The target, a bacterial NIF system FeS cluster assembly NifU C-terminal domain-containing protein: MTQAWDDLPPTREAVESWLDQIRPALVADGGNVELNVVDRDGTVRIALEGACTDCPTRLATLRPGIEEPLREALAGIPAVIAVDS

The starting binder, a nanobody: QVQLQESGGGLVQPGGSLRLSCAASGSTANIIISGWYRQTPGNQRELVATITIAGYTRYADSLKGRFTISRENAENTVYLQMNSLKPEDTAIYYCKYWQIRRGGRFVGYWGQGTQVTVSS

In silico complex, binder last:
């Protein structure tokens, strides 16, 4: 049950800054992403927005596709979960 | 559609330094994060360092401040400066880039790897 101290949860500001880097591509596709909360354990909860939130391509790409690069960019994120907007 | 070319690996003595480079070519628009991983035989690749297009960096804790990742924005090149090298740093080092493509699709690319050997 030991975790390294370098696995501290990211701040809301750090996650928001990373999401801002990807937002231009999402907006160009008619969507957006909003940070709901960063849990105490580091789990990032996001809401997908826009007219194409239910499009099969966006669902297959956006939710599972965001987790890996976000977790590579910021330490301390055990999961990324899509929530109701 | 993105090709990655690593360079700068080799043999070095403990305490020495190396600088790895990873240049991206091809369809390089919207590369959002670049990084380095390393792998020893029989083990999974482990994260070494990443850098975002905005310049935010992350390092694996085991490096203890010995490595520095940086990028050259105009050239789609990322660097790993490795100082105070130890025998346990011996591994194949791979660069990895993430690109956002049309439709919000995230695509990862790996280099072929460059050997770093630290031994006396």
């Amino acid at each position: 049950m030991t975790q390294a101290w370098d696995d501290l949860p990211p701040t809301r500001e750090a996650v928001e800054s990373w999401l801002d880097q990807i937002r231009p591509a999402l907006v160009a596709d008619g969507g957006n992403v909003e940070l709901n909360v960063v849990d105490r354990d580091g789990t990032v909860r996001i809401a997908l927005e826009g007219a194409c939130t239910d499009c099969p391509t966006r669902l297959a790409t956006l939710r599972p596709g965001i987790e890996e690069p976000l977790r590579e960019a910021l330490a301390g994120i055990p999961a990324v979960i899509a929530v109701d907007s | 559609q993105v090709q990655l070319q690593e360079s700068g690996g080799g043999l070095v003595q403990p305490g020495g330094s190396l600088r790895l480079s990873c240049a991206a070519s091809g369809s390089t628009a919207n590369i959002i994060i670049s990084g380095w991983y390393r792998q020893t035989p029989g083990n999974q690749r482990e994260l070494v360092a990443t850098i975002t297009i905005a310049g935010y960096t992350r390092y694996a804790d085991s490096l203890k401040g010995r490595f520095t990742i940086s990028r050259e924005n105009a050239e789609n090149t990322v660097y790993l400066q490795m100082n105070s090298l130890k025998p346990e740093d011996t591994a194949i080092y791979y660069c990895k880039y993430w690109q956002i493509r049309r439709g919000g699709r995230f695509v990862g690319y790996w280099g072929q790897g460059t050997q770093v050997t630290v031994s006396s």

The site is largely helical. One stretch of the target presents Trp18, Gln21, Ile22, Ala25 and Asp29, and another runs from Leu62 through Pro69 and Glu72 into a loop at Leu74 and Ala75. Both chains are numbered sequentially, without an antibody numbering scheme. All structures and outcomes here are computational, predicted by a model rather than measured in an experiment. Each candidate is built on, and compared with, the best design so far, called the reference. Substitutions are always in the binder.

We begin in CDR3 with p.Gly104Ser, which is expected to help. Glycine already forms a backbone hydrogen bond to target Asp29. Serine keeps it, adds a hydrogen bond to the target's Arg58 and rests against its Leu62, so a small side chain seems to fill unused space. Ser104 enters the reference.

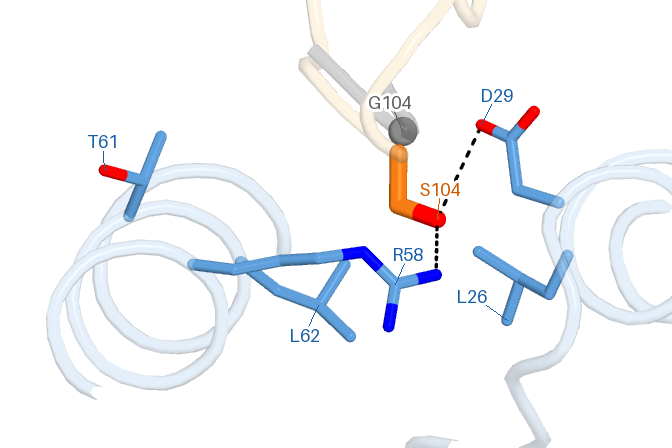
The p.Gly104Ser site near target Asp29, Arg58 and Leu62, with the old side chain gray, the new one orange and target residues blue. Throughout, dashed lines are the polar contacts of just the one model drawn; the discussion ignores those that don't recur across predictions.

With p.Ile100Lys, predicted binding is much weaker. Isoleucine lies against target Ile22 and Ala25, whereas the lysine candidate cannot be placed reliably on the target. A charge is probably costly on this nonpolar patch, and Ile100 stays.

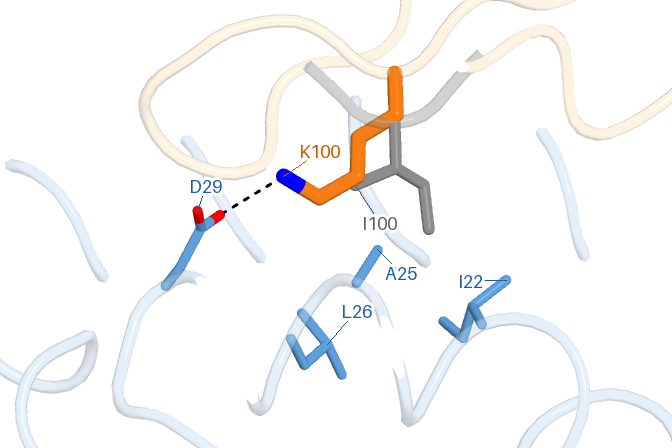
The p.Ile100Lys site with target Ile22, Ala25, Leu26 and Asp29.

In CDR2, p.Ile53Pro is favored by the calculation. Isoleucine touches target Gln21 and hydrogen-bonds to it through the backbone, while proline only grazes it. The contacts do not explain the gain, though proline may steady the loop by restricting its backbone. Pro53 is carried forward.

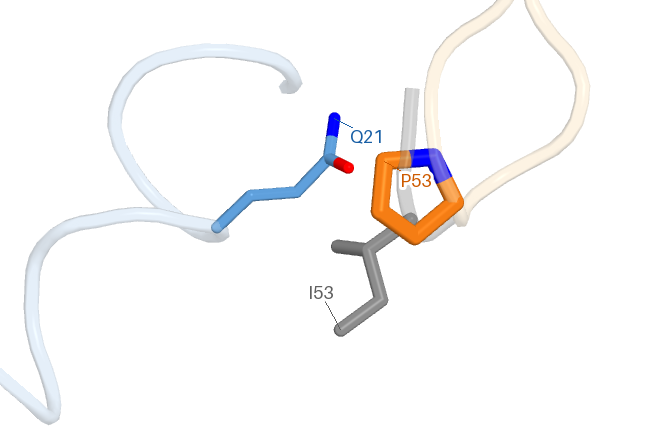
The p.Ile53Pro site beside target Gln21.

Combining p.Pro53Arg, p.Arg101Lys and p.Phe106Tyr is predicted to be severely damaging, and no dependable complex emerges. In the reference, binder Pro53 and Arg101 hardly reach the target, but Phe106 nestles among target Ile22, Gly65, Ile66 and Pro69. A hydroxyl may suit that nonpolar pocket poorly, although no single substitution can be blamed. None is kept.

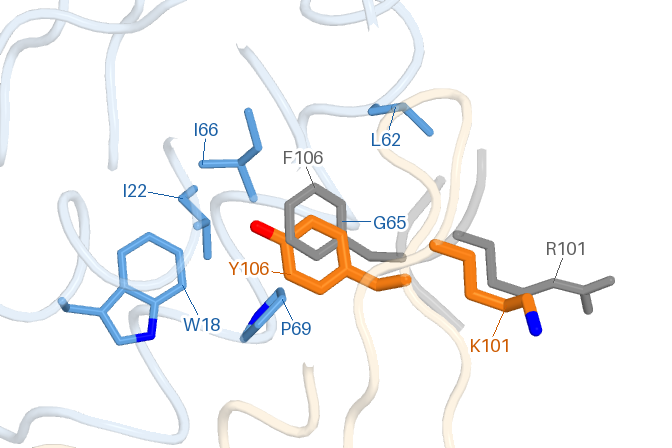
The p.Phe106Tyr and p.Arg101Lys sites, with target Ile22, Leu62, Ile66 and Pro69.

The calculation strongly disfavors the set p.Trp98Phe, p.Gly103Asp and p.Phe106Asn, which is dropped. Its binding geometry is uncertain, so we reason from the reference. Phenylalanine cannot repeat the hydrogen bond from binder Trp98 to target Glu72, aspartate brings like charge toward target Asp29, and asparagine replaces the pocket's ring with a small polar group. Any of these could contribute.

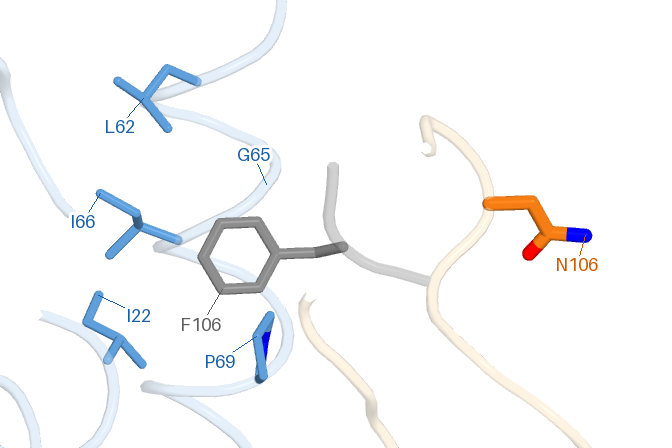
The p.Phe106Asn variant laid onto the earlier design's pose, with target Ile22, Gly65, Ile66 and Pro69.

Together, p.Arg58Lys, p.Trp98Tyr and p.Arg101Tyr are expected to hurt badly. In the reference, binder Arg58 hydrogen-bonds to the backbone of target Arg71 and Glu72, and binder Trp98 covers target Glu68, Pro69 and Glu72. Disturbing both partners of Glu72 may be too much, but without a trustworthy modelled complex the cause remains open. The reference stands.

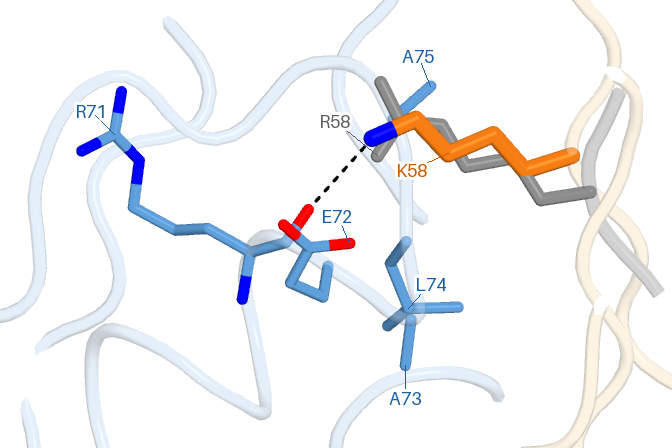
The p.Arg58Lys site with target Arg71, Glu72, Leu74 and Ala75.

On its own, p.Arg58Asn is predicted to be tolerated. Asparagine gives up the hydrogen bond to target Arg71 and the contact with Leu74, but still bonds to the Glu72 backbone and touches Ala73 and Ala75. A short, neutral donor apparently suffices. With no clear gain, the reference keeps arginine.

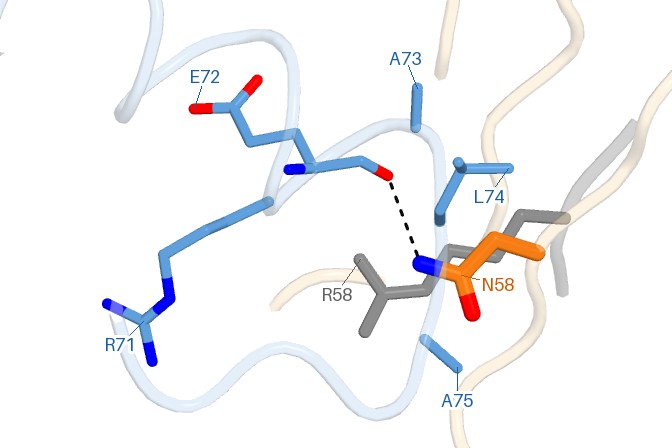
The p.Arg58Asn site with target Glu72, Ala73 and Ala75.

Predicted binding is stronger with p.Ile33Val in CDR1. In the current reference, isoleucine touches target Glu72 and Ala73. Valine, one carbon smaller, meets Trp18, Pro69 and Ala73, suggesting a better fit among these nonpolar groups. Val33 joins the reference.

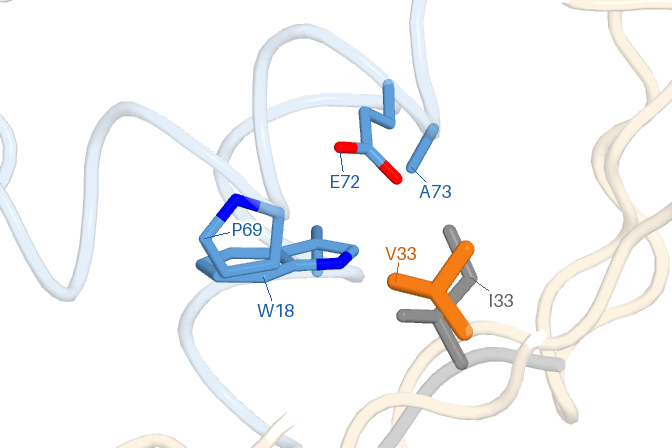
The p.Ile33Val site with target Trp18, Pro69, Glu72 and Ala73.

The substitution p.Arg101Trp is disfavored by the calculation and set aside. Both side chains only brush target Asp29, so local contacts offer little explanation. Elsewhere, binder Tyr56 loses touch with target Ser17 and binder Lys64 with target Trp5, which may reflect a small shift of the whole nanobody.

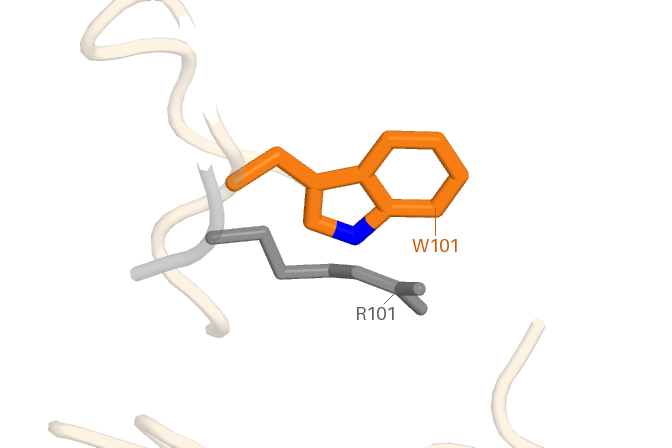
The p.Arg101Trp site, with no target residue close enough to be drawn.

Tried again with Val33 present, p.Arg58Asn leaves predicted binding about the same. Arginine here hydrogen-bonds to the backbone of target Arg71, and asparagine to that of Glu72. Both touch target Ala75, though the Ala73 contact goes. One backbone partner seems as good as the other, and the reference is unchanged.

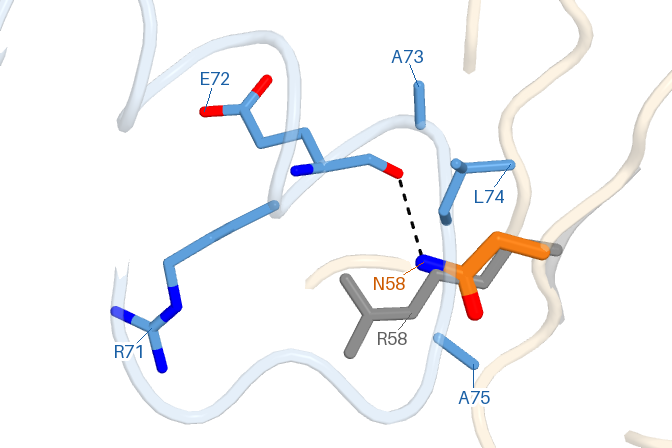
The p.Arg58Asn site beside target Arg71, Glu72 and Ala75.

The combination of p.Thr52Ile, p.Arg58Asn and p.Arg101Leu is predicted to be advantageous. Binder Thr52 only skims the target, whereas isoleucine settles against target Trp18, a natural partner for a hydrocarbon side chain. Asn58 behaves as before, and Leu101 makes no lasting contact. Binder Ile32 also gains a backbone hydrogen bond to target Gln21, and binder Leu47 reaches target Glu72. Since Asn58 alone is neutral, the gain plausibly involves Ile52 or Leu101, but their shares are not separated. All three are adopted.

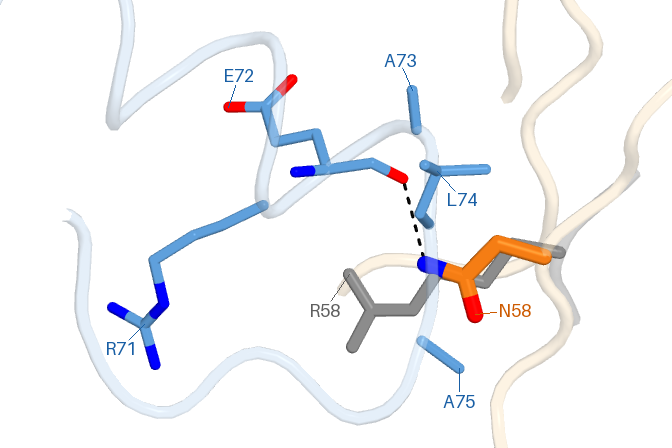
The p.Arg58Asn site in this candidate, with target Arg71, Glu72, Ala73 and Ala75.

The calculation is indifferent to p.Ser104Ala. Serine now hydrogen-bonds to target Asp29 through both backbone and side chain, and alanine retains just the backbone bond. The hydroxyl therefore looks dispensable, and serine's earlier advantage over glycine may come from simply having a small side chain. Ser104 remains.

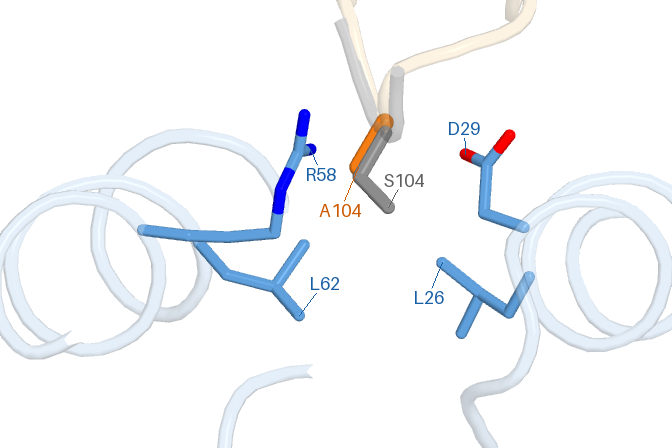
The p.Ser104Ala site with target Asp29, Arg58 and Leu62.

Making p.Ile32Val, p.Val33Thr and p.Ser104Ala together is expected to hurt. Binder Val32 still touches target Trp18, Gln21 and Ile22 but lacks the backbone hydrogen bond to Gln21. Binder Thr33 gains a hydrogen bond to target Trp18 and loses contact with Pro69. Because Ala104 alone is tolerated, suspicion falls on the CDR1 pair, without singling out either. The candidate is discarded.

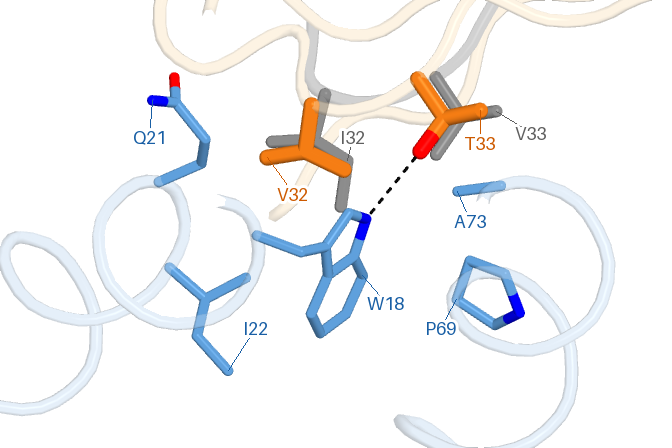
The p.Ile32Val and p.Val33Thr sites with target Trp18, Gln21, Ile22 and Pro69.

For p.Ile100Ala with p.Arg102Val and p.Gly103Tyr, predicted binding is weaker. Alanine scarcely reaches target Ile22 and leaves Ala25, while valine cannot form arginine's salt bridge to target Asp29. Tyrosine preserves glycine's backbone bond to Asp29. Lost nonpolar contact and lost charge pairing are both plausible causes, and the reference holds.

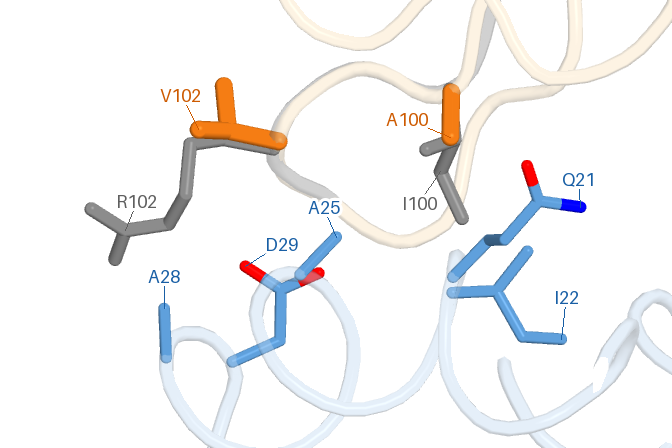
The p.Ile100Ala and p.Arg102Val sites with target Ile22, Ala25 and Asp29.

Back in CDR2, p.Tyr56Gly is predicted to be damaging. The tyrosine ring spans target Ala14, Ser17 and Leu74, and glycine keeps no steady hold there. Binder Ile32 also parts from target Gln21, and binder Leu47 from target Glu72, so the ring may help seat the wider interface. Tyr56 is retained.

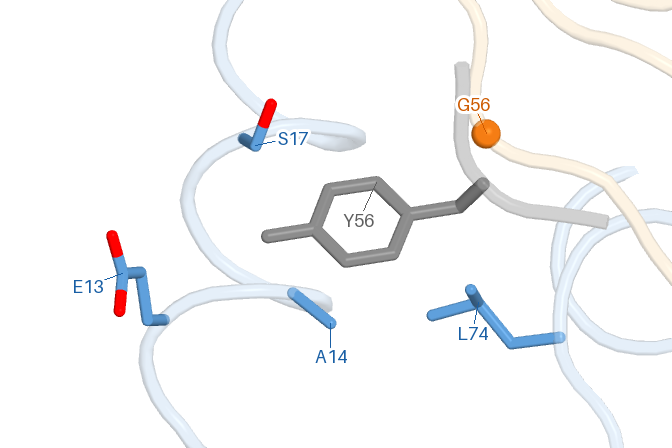
The p.Tyr56Gly site with target Ala14, Ser17 and Leu74.

The substitution p.Ile100Phe is predicted to be tolerated. Phenylalanine covers target Ile22 and Ala25, as isoleucine does, and extends to Leu26, but binder Ser104 loses its hydrogen bonding to target Asp29. The patch appears to accept a larger nonpolar group, with gains and losses roughly cancelling. The reference keeps Ile100.

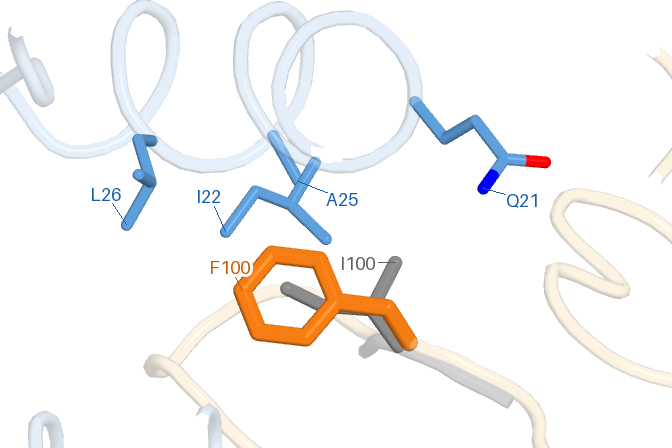
The p.Ile100Phe site with target Ile22, Ala25 and Leu26.

Taken alone, p.Trp98Phe is disfavored by the calculation. Either ring lies against target Glu68, Pro69 and Glu72, but only tryptophan has an NH to donate to Glu72. Losing that hydrogen bond is the likely cost, and a new salt bridge from binder Lys96 to target Glu68 does not make up for it. Trp98 stays.

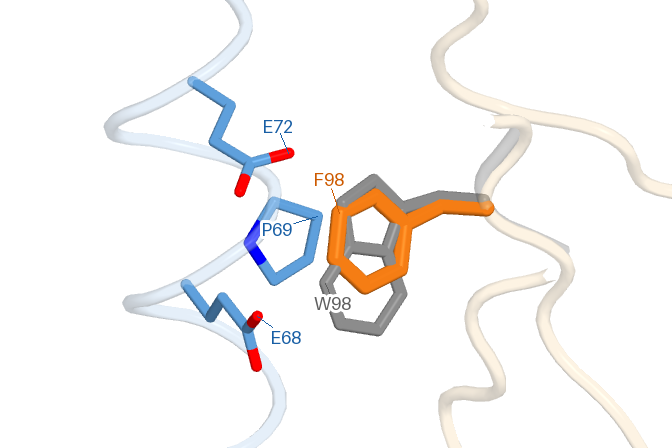
The p.Trp98Phe site with target Glu68, Pro69 and Glu72.

The reversal p.Asn58Arg makes little difference to predicted binding. Arginine adds a hydrogen bond to the backbone of target Arg71 and contacts with Ala73 and Leu74. Meanwhile binder Leu47 and Thr50 no longer press against target Glu72, and binder Ile32 loses its bond to target Gln21. These changes seem to balance, and Asn58 is kept.

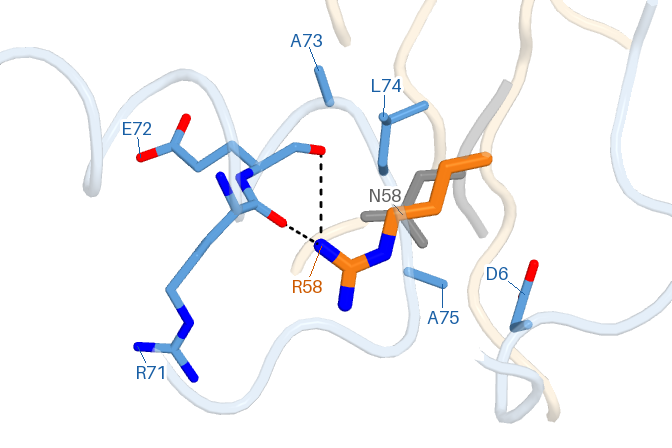
The p.Asn58Arg site with target Arg71, Glu72, Ala73, Leu74 and Ala75.

With p.Tyr56Trp, the calculation shows no clear preference. Tryptophan gives up tyrosine's contact with target Leu74, but lies against Glu13 and Ala14 and hydrogen-bonds to Ser17. Set beside the glycine result, this suggests that either large ring can cover the surface. Tyrosine remains in place.

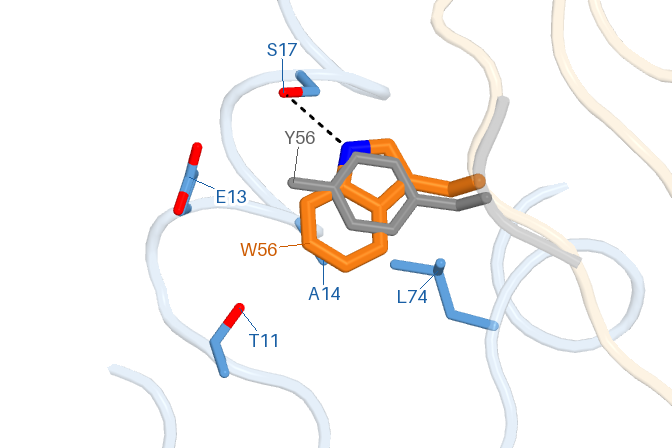
The p.Tyr56Trp site with target Glu13, Ala14, Ser17 and Leu74.

The best design overall carries p.Ile33Val, p.Thr52Ile, p.Ile53Pro, p.Arg58Asn, p.Arg101Leu and p.Gly104Ser. The calculation favors it far above the starting nanobody and models its interface with confidence.

Its sequence: QVQLQESGGGLVQPGGSLRLSCAASGSTANIIVSGWYRQTPGNQRELVATIIPAGYTNYADSLKGRFTISRENAENTVYLQMNSLKPEDTAIYYCKYWQILRGSRFVGYWGQGTQVTVSS

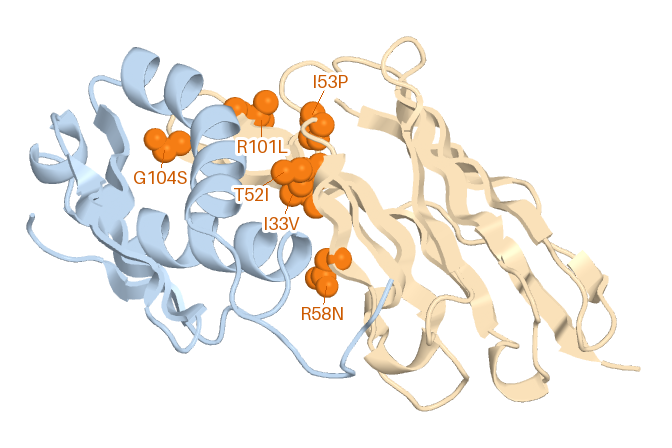
The whole final complex, with the target pale blue, the binder pale orange and side chains that differ from the start as orange spheres.

What does this target want from a binder? The predictions favor nonpolar cover for target Trp18, Ile22, Ala25 and Pro69, supplied by binder Ile32, Val33, Ile52, Phe106 and either isoleucine or phenylalanine at 100. They also favor proline at binder position 53 and a large aromatic ring at 56, over target Ala14 and Ser17.

Polar contacts center on two target carboxylates. Glu72 pairs with binder Tyr37, Lys96 and Trp98, where a ring that donates a hydrogen bond is preferred, and its backbone accepts either asparagine or arginine at binder position 58. Asp29 pairs with binder Arg102 and the backbone at 103 and 104, where serine or alanine serves.

The predictions argue against binder lysine at 100, glycine at 56, phenylalanine at 98 and tryptophan at 101. More tentatively, since the evidence comes only from combined substitutions, they discourage polar groups at 33 and 106, trimming the side chains at 32 and 100, and giving up the positive charge at 102.